# Designing a minibinder for a DUF5071 domain-containing protein

The target is a DUF5071 domain-containing protein from *Candidatus* Faecousia sp.

Target sequence: MKEIDAIMGMLDWNNSAEEQAAGLAQAAQVENFQVFLQPCTEHYNKNVWDNCAKALAMRSDAELDACLENLLAWLRDMNWPGAFLILERLQAFQNSAALHRAIAGSLLCAQALGDEVWEENLRKLQNCENTIST

Starting binder: NSNMMSDAEFYAYALEQLRAYVKFKGNLTREQMRRKIKSFLSFYRYDYDDDLVDEFADKLEEYQEELNQ

Structure prediction before any mutation:
């Protein structure tokens, strides 16, 4: 297994499509996949987030259950690379009770922060009656 | 930047993301679409003029109309 920094470097959107695909294949095998949750360093930030979201979306509901709150935080700004990939993944999440509990918790955080955009996005996900992915 | 994502690749990505936004939010006016397009392109530091913004807005209005069918 390559070091995490090497895999992240391959995931950079400015790399060739071939290098990005190779990075994704390796990212799928990383045991500690929490490293792909919106990495923010001076080397990697939003330039790797689209591929990080792809790597996370490949994981099972059981694996993602423990990080639902972090995935919901990705919806704070729908301009963020990967935000719609994460949204779509959450809309496909089968354990509805776990998702609704995480949304409720995130709504409390959004309200405490006065983050009206995030609150709106969370409520829209909570009440999505016309999702195509179901 | 220079050789990793062409203008055509970025345009396709941007259109995909902006269409997903329209689908998620629903019932957007053209002015709301124009604001979002500018916000998106500025976020990615992609230069734009009114013609580019209006091109995206035309496509987003068309897409929203399709969704309402």
């Amino acid at each position: 297994m390559k070091e995490i920094d090497a895999i992240m470097g391959m995931l950079d959107w400015n790399n060739s499509a071939e290098e990005q695909a190779a990075g994704l294949a390796q990212a799928a095998q990383v045991e500690n996949f929490q490293v792909f949750l919106q990495p923010c360093t001076e080397h990697y930030n939003k330039n790797v987030w689209d591929n990080c979201a792809k790597a996370l979306a490949m994981r099972s509901d059981a694996e993602l259950d423990a990080c639902l709150e972090n995935l919901l935080a990705w919806l704070r700004d729908m301009n963020w690379p990967g935000a719609f990939l994460i949204l779509e993944r959450l809309q496909a999440f089968q354990n509805s009770a776990a998702l609704h509990r995480a949304i409720a918790g995130s709504l409390l955080c959004a309200q405490a922060l006065g983050d009206e955009v995030w609150e709106e996005n969370l409520r829209k996900l909570q009440n999505c009656e016309n999702t195509i992915s179901t | 930047n220079s050789n990793m994502m062409s203008d055509a690749e970025f345009y396709a990505y941007a259109l995909e993301q902006l269409r997903a936004y329209v689908k998620f939010k629903g019932n957007l006016t053209r002015e709301q679409m124009r604001r979002k397009i500018k916000s998106f392109l500025s976020f990615y530091r992609y230069d734009y003029d009114d013609d580019l913004v209006d091109e995206f807005a035309d496509k987003l209005e068309e897409y929203q109309e399709e969704l309402n069918q």

Every structure and binding outcome here comes from computation, not experiment.

## Round 1: F40A

Q: The starting binder is the first incumbent, or best design so far. Its F40, in helix 2, only grazes the target's N79. Is F40A a predicted gain, loss or wash?

A: A large loss. No reliable binding pose emerges. So faint a contact hardly explains this; the ring may support the binder's own fold.

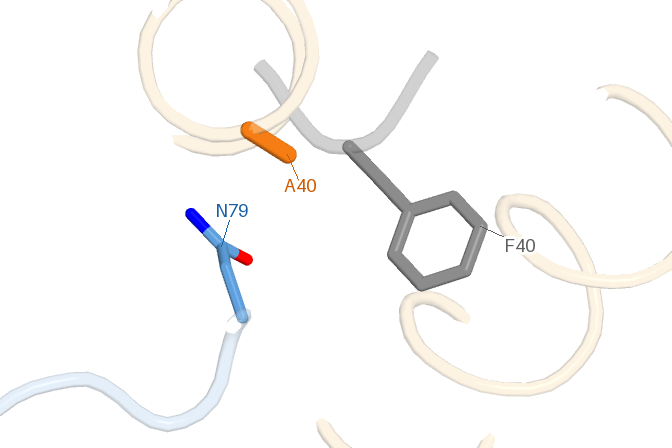
F40A near the target's N79, with the old side chain gray, the new one orange and target residues blue. Each close-up shows one of several predicted models, with close polar atoms joined by dashes; some don't hold up in repeat predictions, and the text doesn't count them.

## Round 2: M5I

Q: The binder's loop residue M5 rests against the target's W13. Does M5I improve the modelled fit?

A: No, predicted binding worsens sharply, and the binder's placement becomes uncertain. Branched isoleucine may be unable to follow the tryptophan's surface as flexible methionine does.

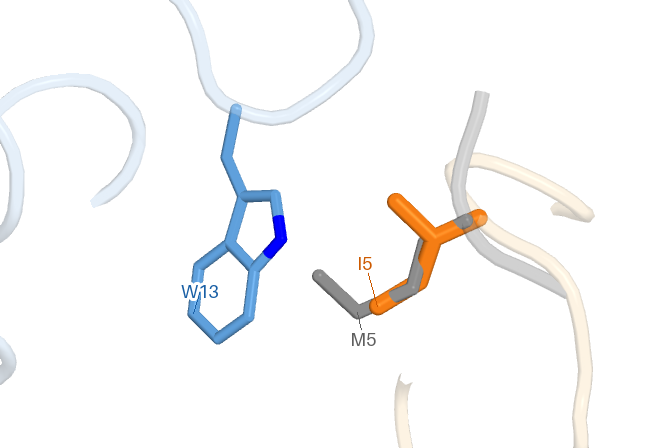
M5I overlaid on the incumbent's pose, beside the target's W13.

## Round 3: F24Y

Q: F24, in binder helix 1, nestles among the target's F84, L87, N121 and K124. True or false: F24Y is predicted to favor binding.

A: False; it is strongly disfavored, with no trustworthy complex. The added hydroxyl probably lacks room or a partner in this partly hydrophobic pocket.

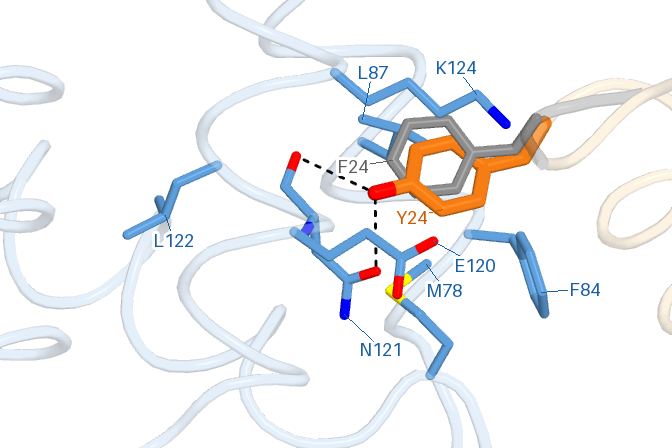
F24Y among the target's F84, L87, N121 and K124.

## Round 4: K23M

Q: K23, in binder helix 1, makes no lasting contact with the target. Quick check on K23M: predicted gain, loss or wash?

A: A large loss, leaving the docking unresolved. The contacts do not explain why.

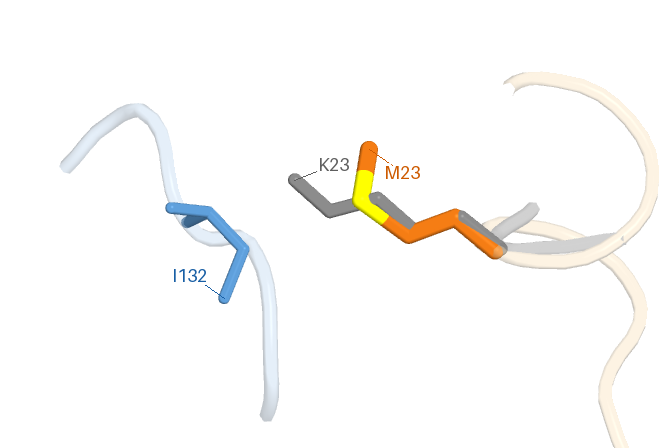
K23M overlaid on the incumbent's pose, with the target's I132.

## Round 5: F43N

Q: F43, in binder helix 2, lies against the target's K46, N79 and W80. Does F43N improve modelled complementarity?

A: No, predicted binding is far worse, and no dependable pose remains. Small, polar asparagine likely cannot replace the ring's broad packing surface.

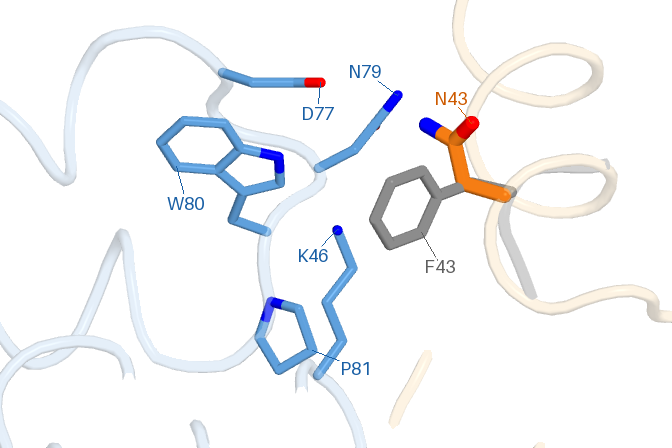
F43N overlaid on the incumbent's pose, near the target's K46, N79 and W80.

## Round 6: Y13V

Q: The binder's Y13, in helix 1, leans on the target's W13. True or false: Y13V is expected to favor binding.

A: False; it is heavily disfavored, and the complex becomes uncertain. Valine is hydrophobic but probably too short to reach the tryptophan.

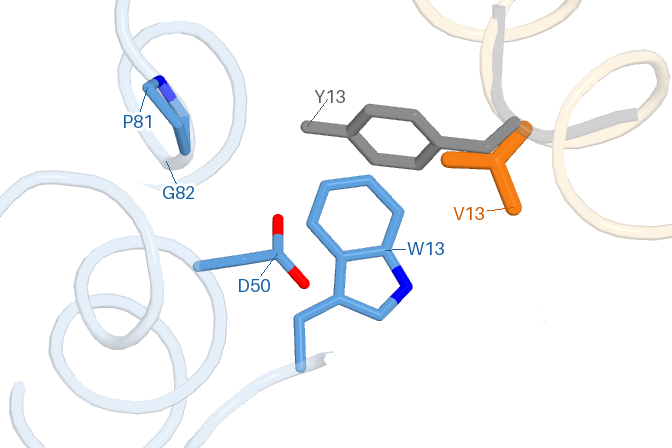
Y13V overlaid on the incumbent's pose, near the target's W13 and P81.

## Round 7: F40N

Q: The binder's F40 brushes the target's N79. Is F40N a predicted gain, loss or wash?

A: A large loss, without a credible pose. Asparagine fails as alanine does, suggesting a need for hydrophobic bulk, perhaps to hold the binder's helices together.

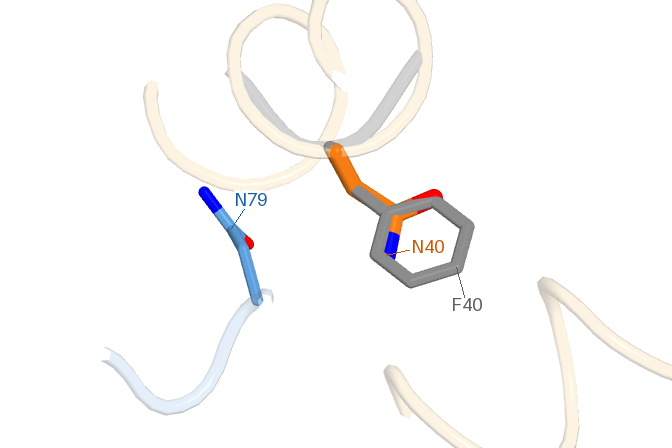
F40N overlaid on the incumbent's pose, beside the target's N79.

## Round 8: F24N

Q: The binder's F24 touches the target's F84, L87, N121 and K124. Does F24N improve the modelled fit?

A: No, predicted binding drops steeply, and the binder has no clear placement. A short amide would underfill the pocket and put polar atoms against hydrophobic walls.

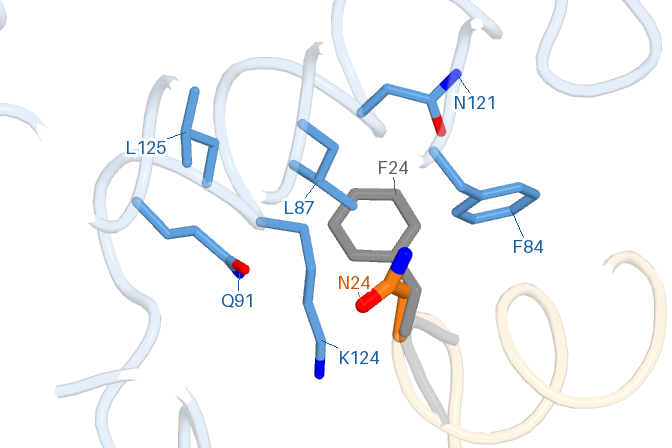
F24N overlaid on the incumbent's pose, among the target's F84, L87, N121 and K124.

## Round 9: E9K

Q: E9, in binder helix 1, has no persistent partner on the target. True or false: E9K is predicted to favor binding.

A: True, and this design becomes the incumbent. K9 hydrogen-bonds to the backbone of the target's W13. Lysine can donate to a backbone carbonyl, as glutamate cannot, which plausibly explains the gain.

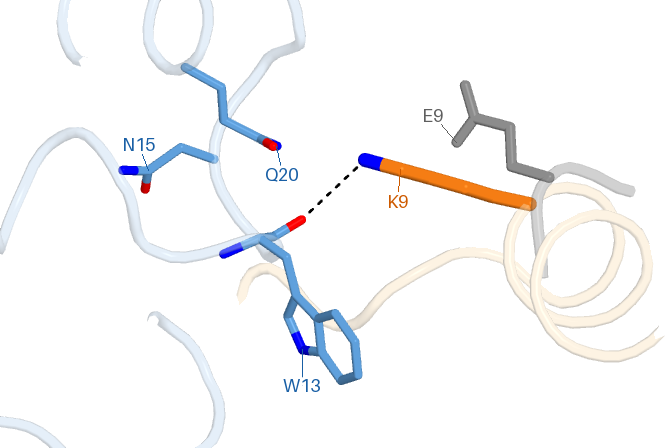
E9K near the target's W13, N15 and Q20.

## Round 10: F24K

Q: In the incumbent, now carrying E9K, F24 sits against the target's F84, L87, N121 and K124. Is F24K a predicted gain, loss or wash?

A: A large loss, with no convincing complex. Burying a charge is costly, especially near the target's K124. All the replacements tried here add polarity, which the pocket seems to reject.

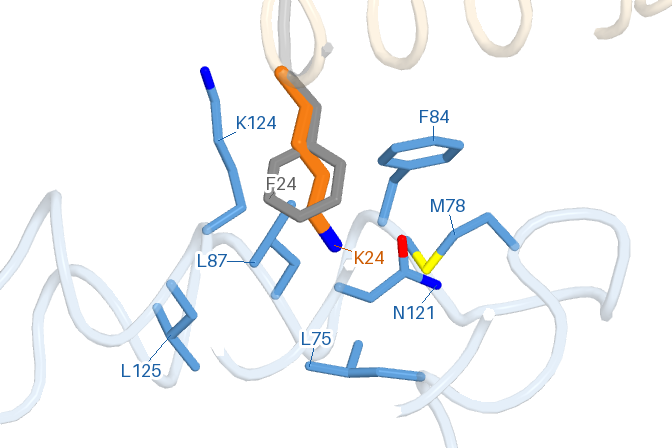
F24K overlaid on the incumbent's pose, among the target's F84, L87, K124 and L125.

## Round 11: F43Y

Q: The binder's F43 meets the target's K46, N79 and W80. Does F43Y improve modelled complementarity?

A: No, predicted binding is about the same, so F43 stays. Y43 keeps the contacts with N79 and W80, though not K46. Set beside F43N, this suggests that the ring matters and a hydroxyl is tolerated.

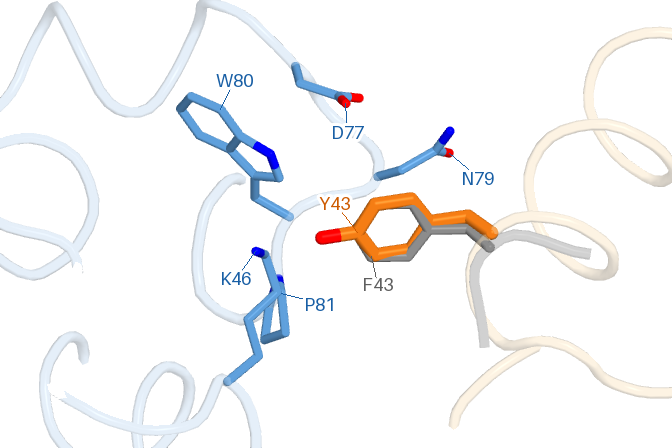
F43Y near the target's K46, N79 and W80.

## Round 12: Y13A

Q: The binder's Y13 presses against the target's W13. True or false: Y13A is expected to favor binding.

A: False; it is strongly disfavored, and the pose cannot be trusted. Like valine, alanine probably leaves a gap where the aromatic ring met the tryptophan.

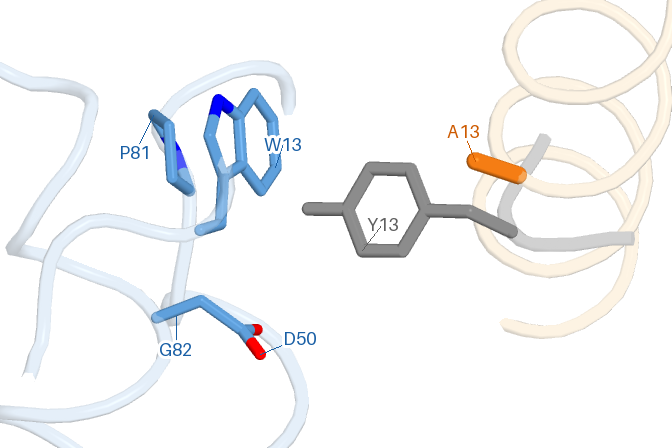
Y13A near the target's W13 and P81.

## Round 13: K25F

Q: K25, in binder helix 1, forms a salt bridge with the target's E120 and hydrogen-bonds to N121, while its backbone hydrogen-bonds to K124. Is K25F a predicted gain, loss or wash?

A: A gain, and K25F joins E9K in the incumbent. F25 gives up those polar links and lies along the target's K124, while the binder's F24 trades contact with N121 for L125. A ring against lysine's hydrocarbon stretch, plus a more hydrophobic seat for F24, may outweigh exposed polar bonds that compete with water.

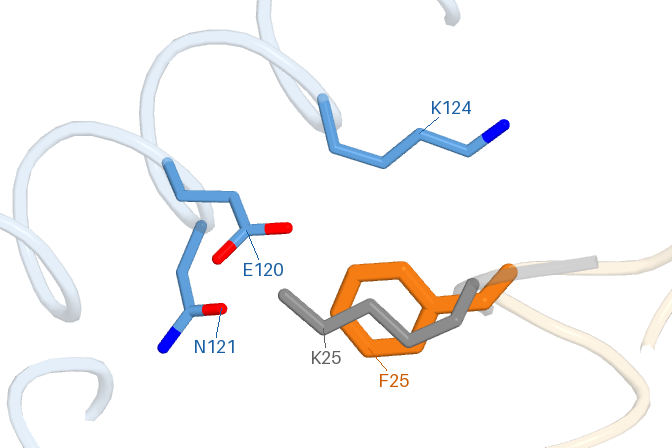
K25F near the target's E120, N121 and K124.

## Round 14: F25Q

Q: The binder's F25 now rests along the target's K124. Does F25Q improve the modelled fit?

A: No, predicted binding is much worse. Q25 offers only a backbone hydrogen bond to K124, and the binder's F24 loses the target's L125. This supports the idea that nonpolar packing gives F25 its advantage.

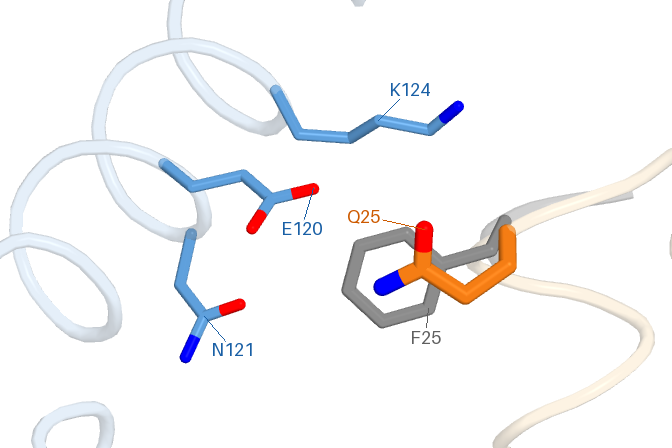
F25Q near the target's E120, N121 and K124.

## Round 15: F25Y

Q: The incumbent's F25 contacts the target's K124. True or false: F25Y is predicted to favor binding.

A: False; it is disfavored. Y25 still lies against K124 and adds a hydrogen bond to the target's N121, but the binder's F24 switches from L125 back to N121. The new bond may hold the helix in a poorer position: of the residues tried at 25, only phenylalanine puts F24 against L125.

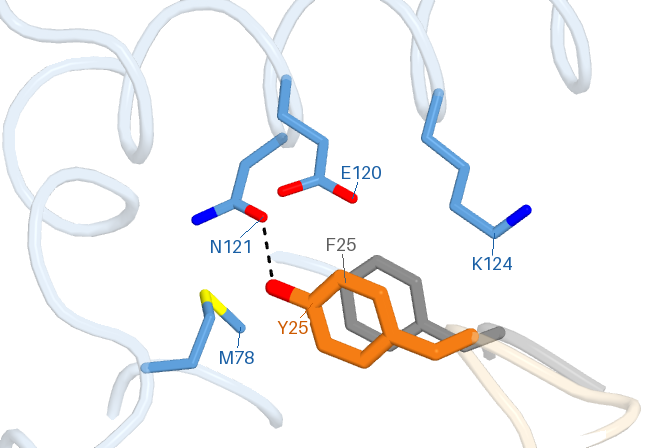
F25Y near the target's E120, N121 and K124.

## Round 16: K36R

Q: K36, in binder helix 2, hydrogen-bonds to the target's N79. Quick check on K36R: predicted gain, loss or wash?

A: A gain, so the incumbent now carries E9K/K25F/K36R. R36 keeps the bond to N79 and adds one to the backbone of the target's M78. Arginine's broad guanidinium group can donate in several directions, which likely suits this loop.

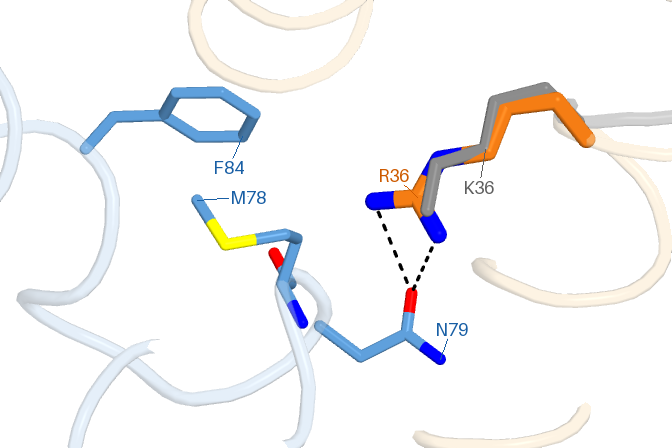
K36R near the target's M78, N79 and F84.

## Round 17: Y21L

Q: Y21, in binder helix 1, sits against the target's F84. Does Y21L improve modelled complementarity?

A: No, predicted binding worsens. L21 still touches F84, but the binder's R36 exchanges its bonds to the target's M78 and N79 for a salt bridge with E120. The binder's F40 also settles against N79, and its F25 backbone hydrogen-bonds to K124. The smaller side chain may let the interface shift, with the new contacts failing to repay the lost ones.

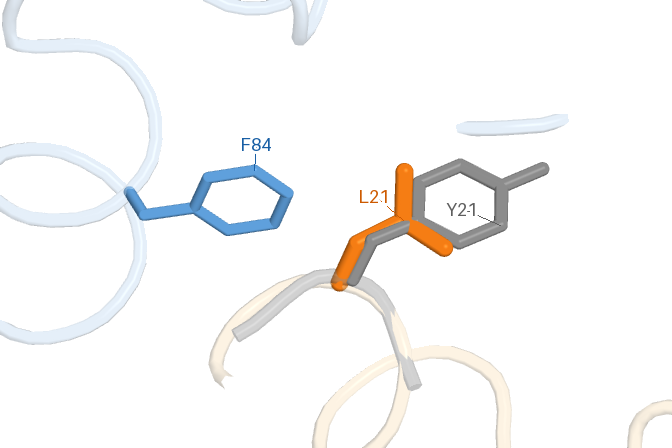
Y21L beside the target's F84.

## Round 18: A20G

Q: A20, in binder helix 1, tucks against the target's F84. True or false: A20G is expected to favor binding.

A: False; it is strongly disfavored. G20 scarcely reaches F84, and the binder's F24 loses that contact too. Removing the methyl group probably opens a gap, and glycine may also loosen the helix.

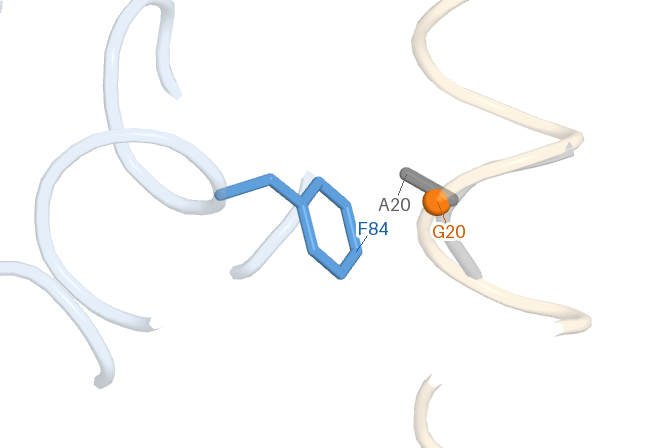
A20G beside the target's F84.

## Round 19: Y44W

Q: Y44, in binder helix 2, touches the target's W13 and P81 and hydrogen-bonds to the backbone of N79. Is Y44W a predicted gain, loss or wash?

A: A loss, so Y44 stays. W44 still meets W13 and P81, but the hydrogen bond disappears. The larger ring apparently cannot make up for tyrosine's well-placed hydroxyl.

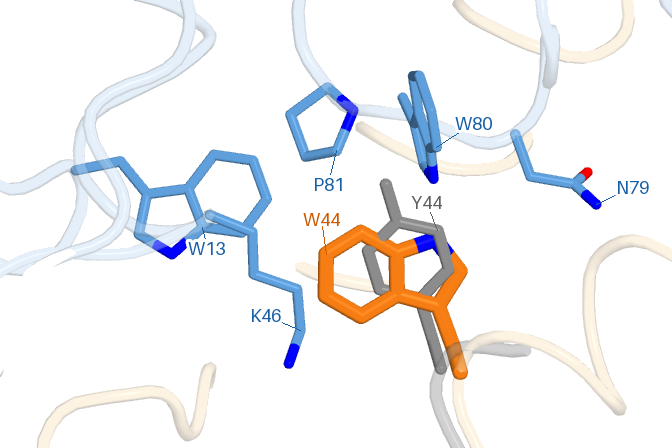
Y44W near the target's W13, N79 and P81.

## What the predictions favor

The best design is E9K/K25F/K36R. It has a confidently modelled interface and is predicted to bind far better than the starting binder.

Final binder: NSNMMSDAKFYAYALEQLRAYVKFFGNLTREQMRRRIKSFLSFYRYDYDDDLVDEFADKLEEYQEELNQ

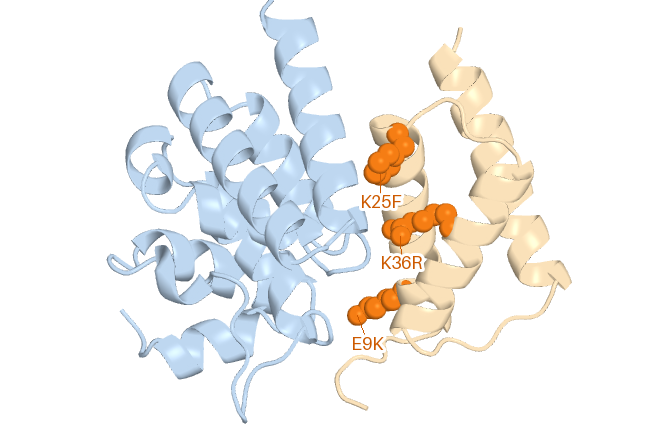
The final complex, with the target pale blue, the binder pale orange and the substituted side chains as orange spheres.

Around the target's F84, L87, K124 and L125, the predictions favor close, largely nonpolar packing. On the binder, that means phenylalanine at 24 and 25, alanine's methyl group at 20 and tyrosine's ring at 21.

At the target's W13, they favor flexible methionine at binder position 5 and a large aromatic at 13. Lysine at 9 also helps, although its backbone hydrogen bond is not a steady feature of the final model.

The target's loop from M78 to P81 suits hydrogen-bond donors and rings: arginine at binder position 36, phenylalanine or tyrosine at 43, and tyrosine at 44.

The predictions argue against adding polarity at binder positions 24 and 25, shrinking 13, 20, 21 or 43, or placing isoleucine at 5 or tryptophan at 44. They also favor keeping the binder's K23 and F40, whose replacement is costly despite little direct contact with the target.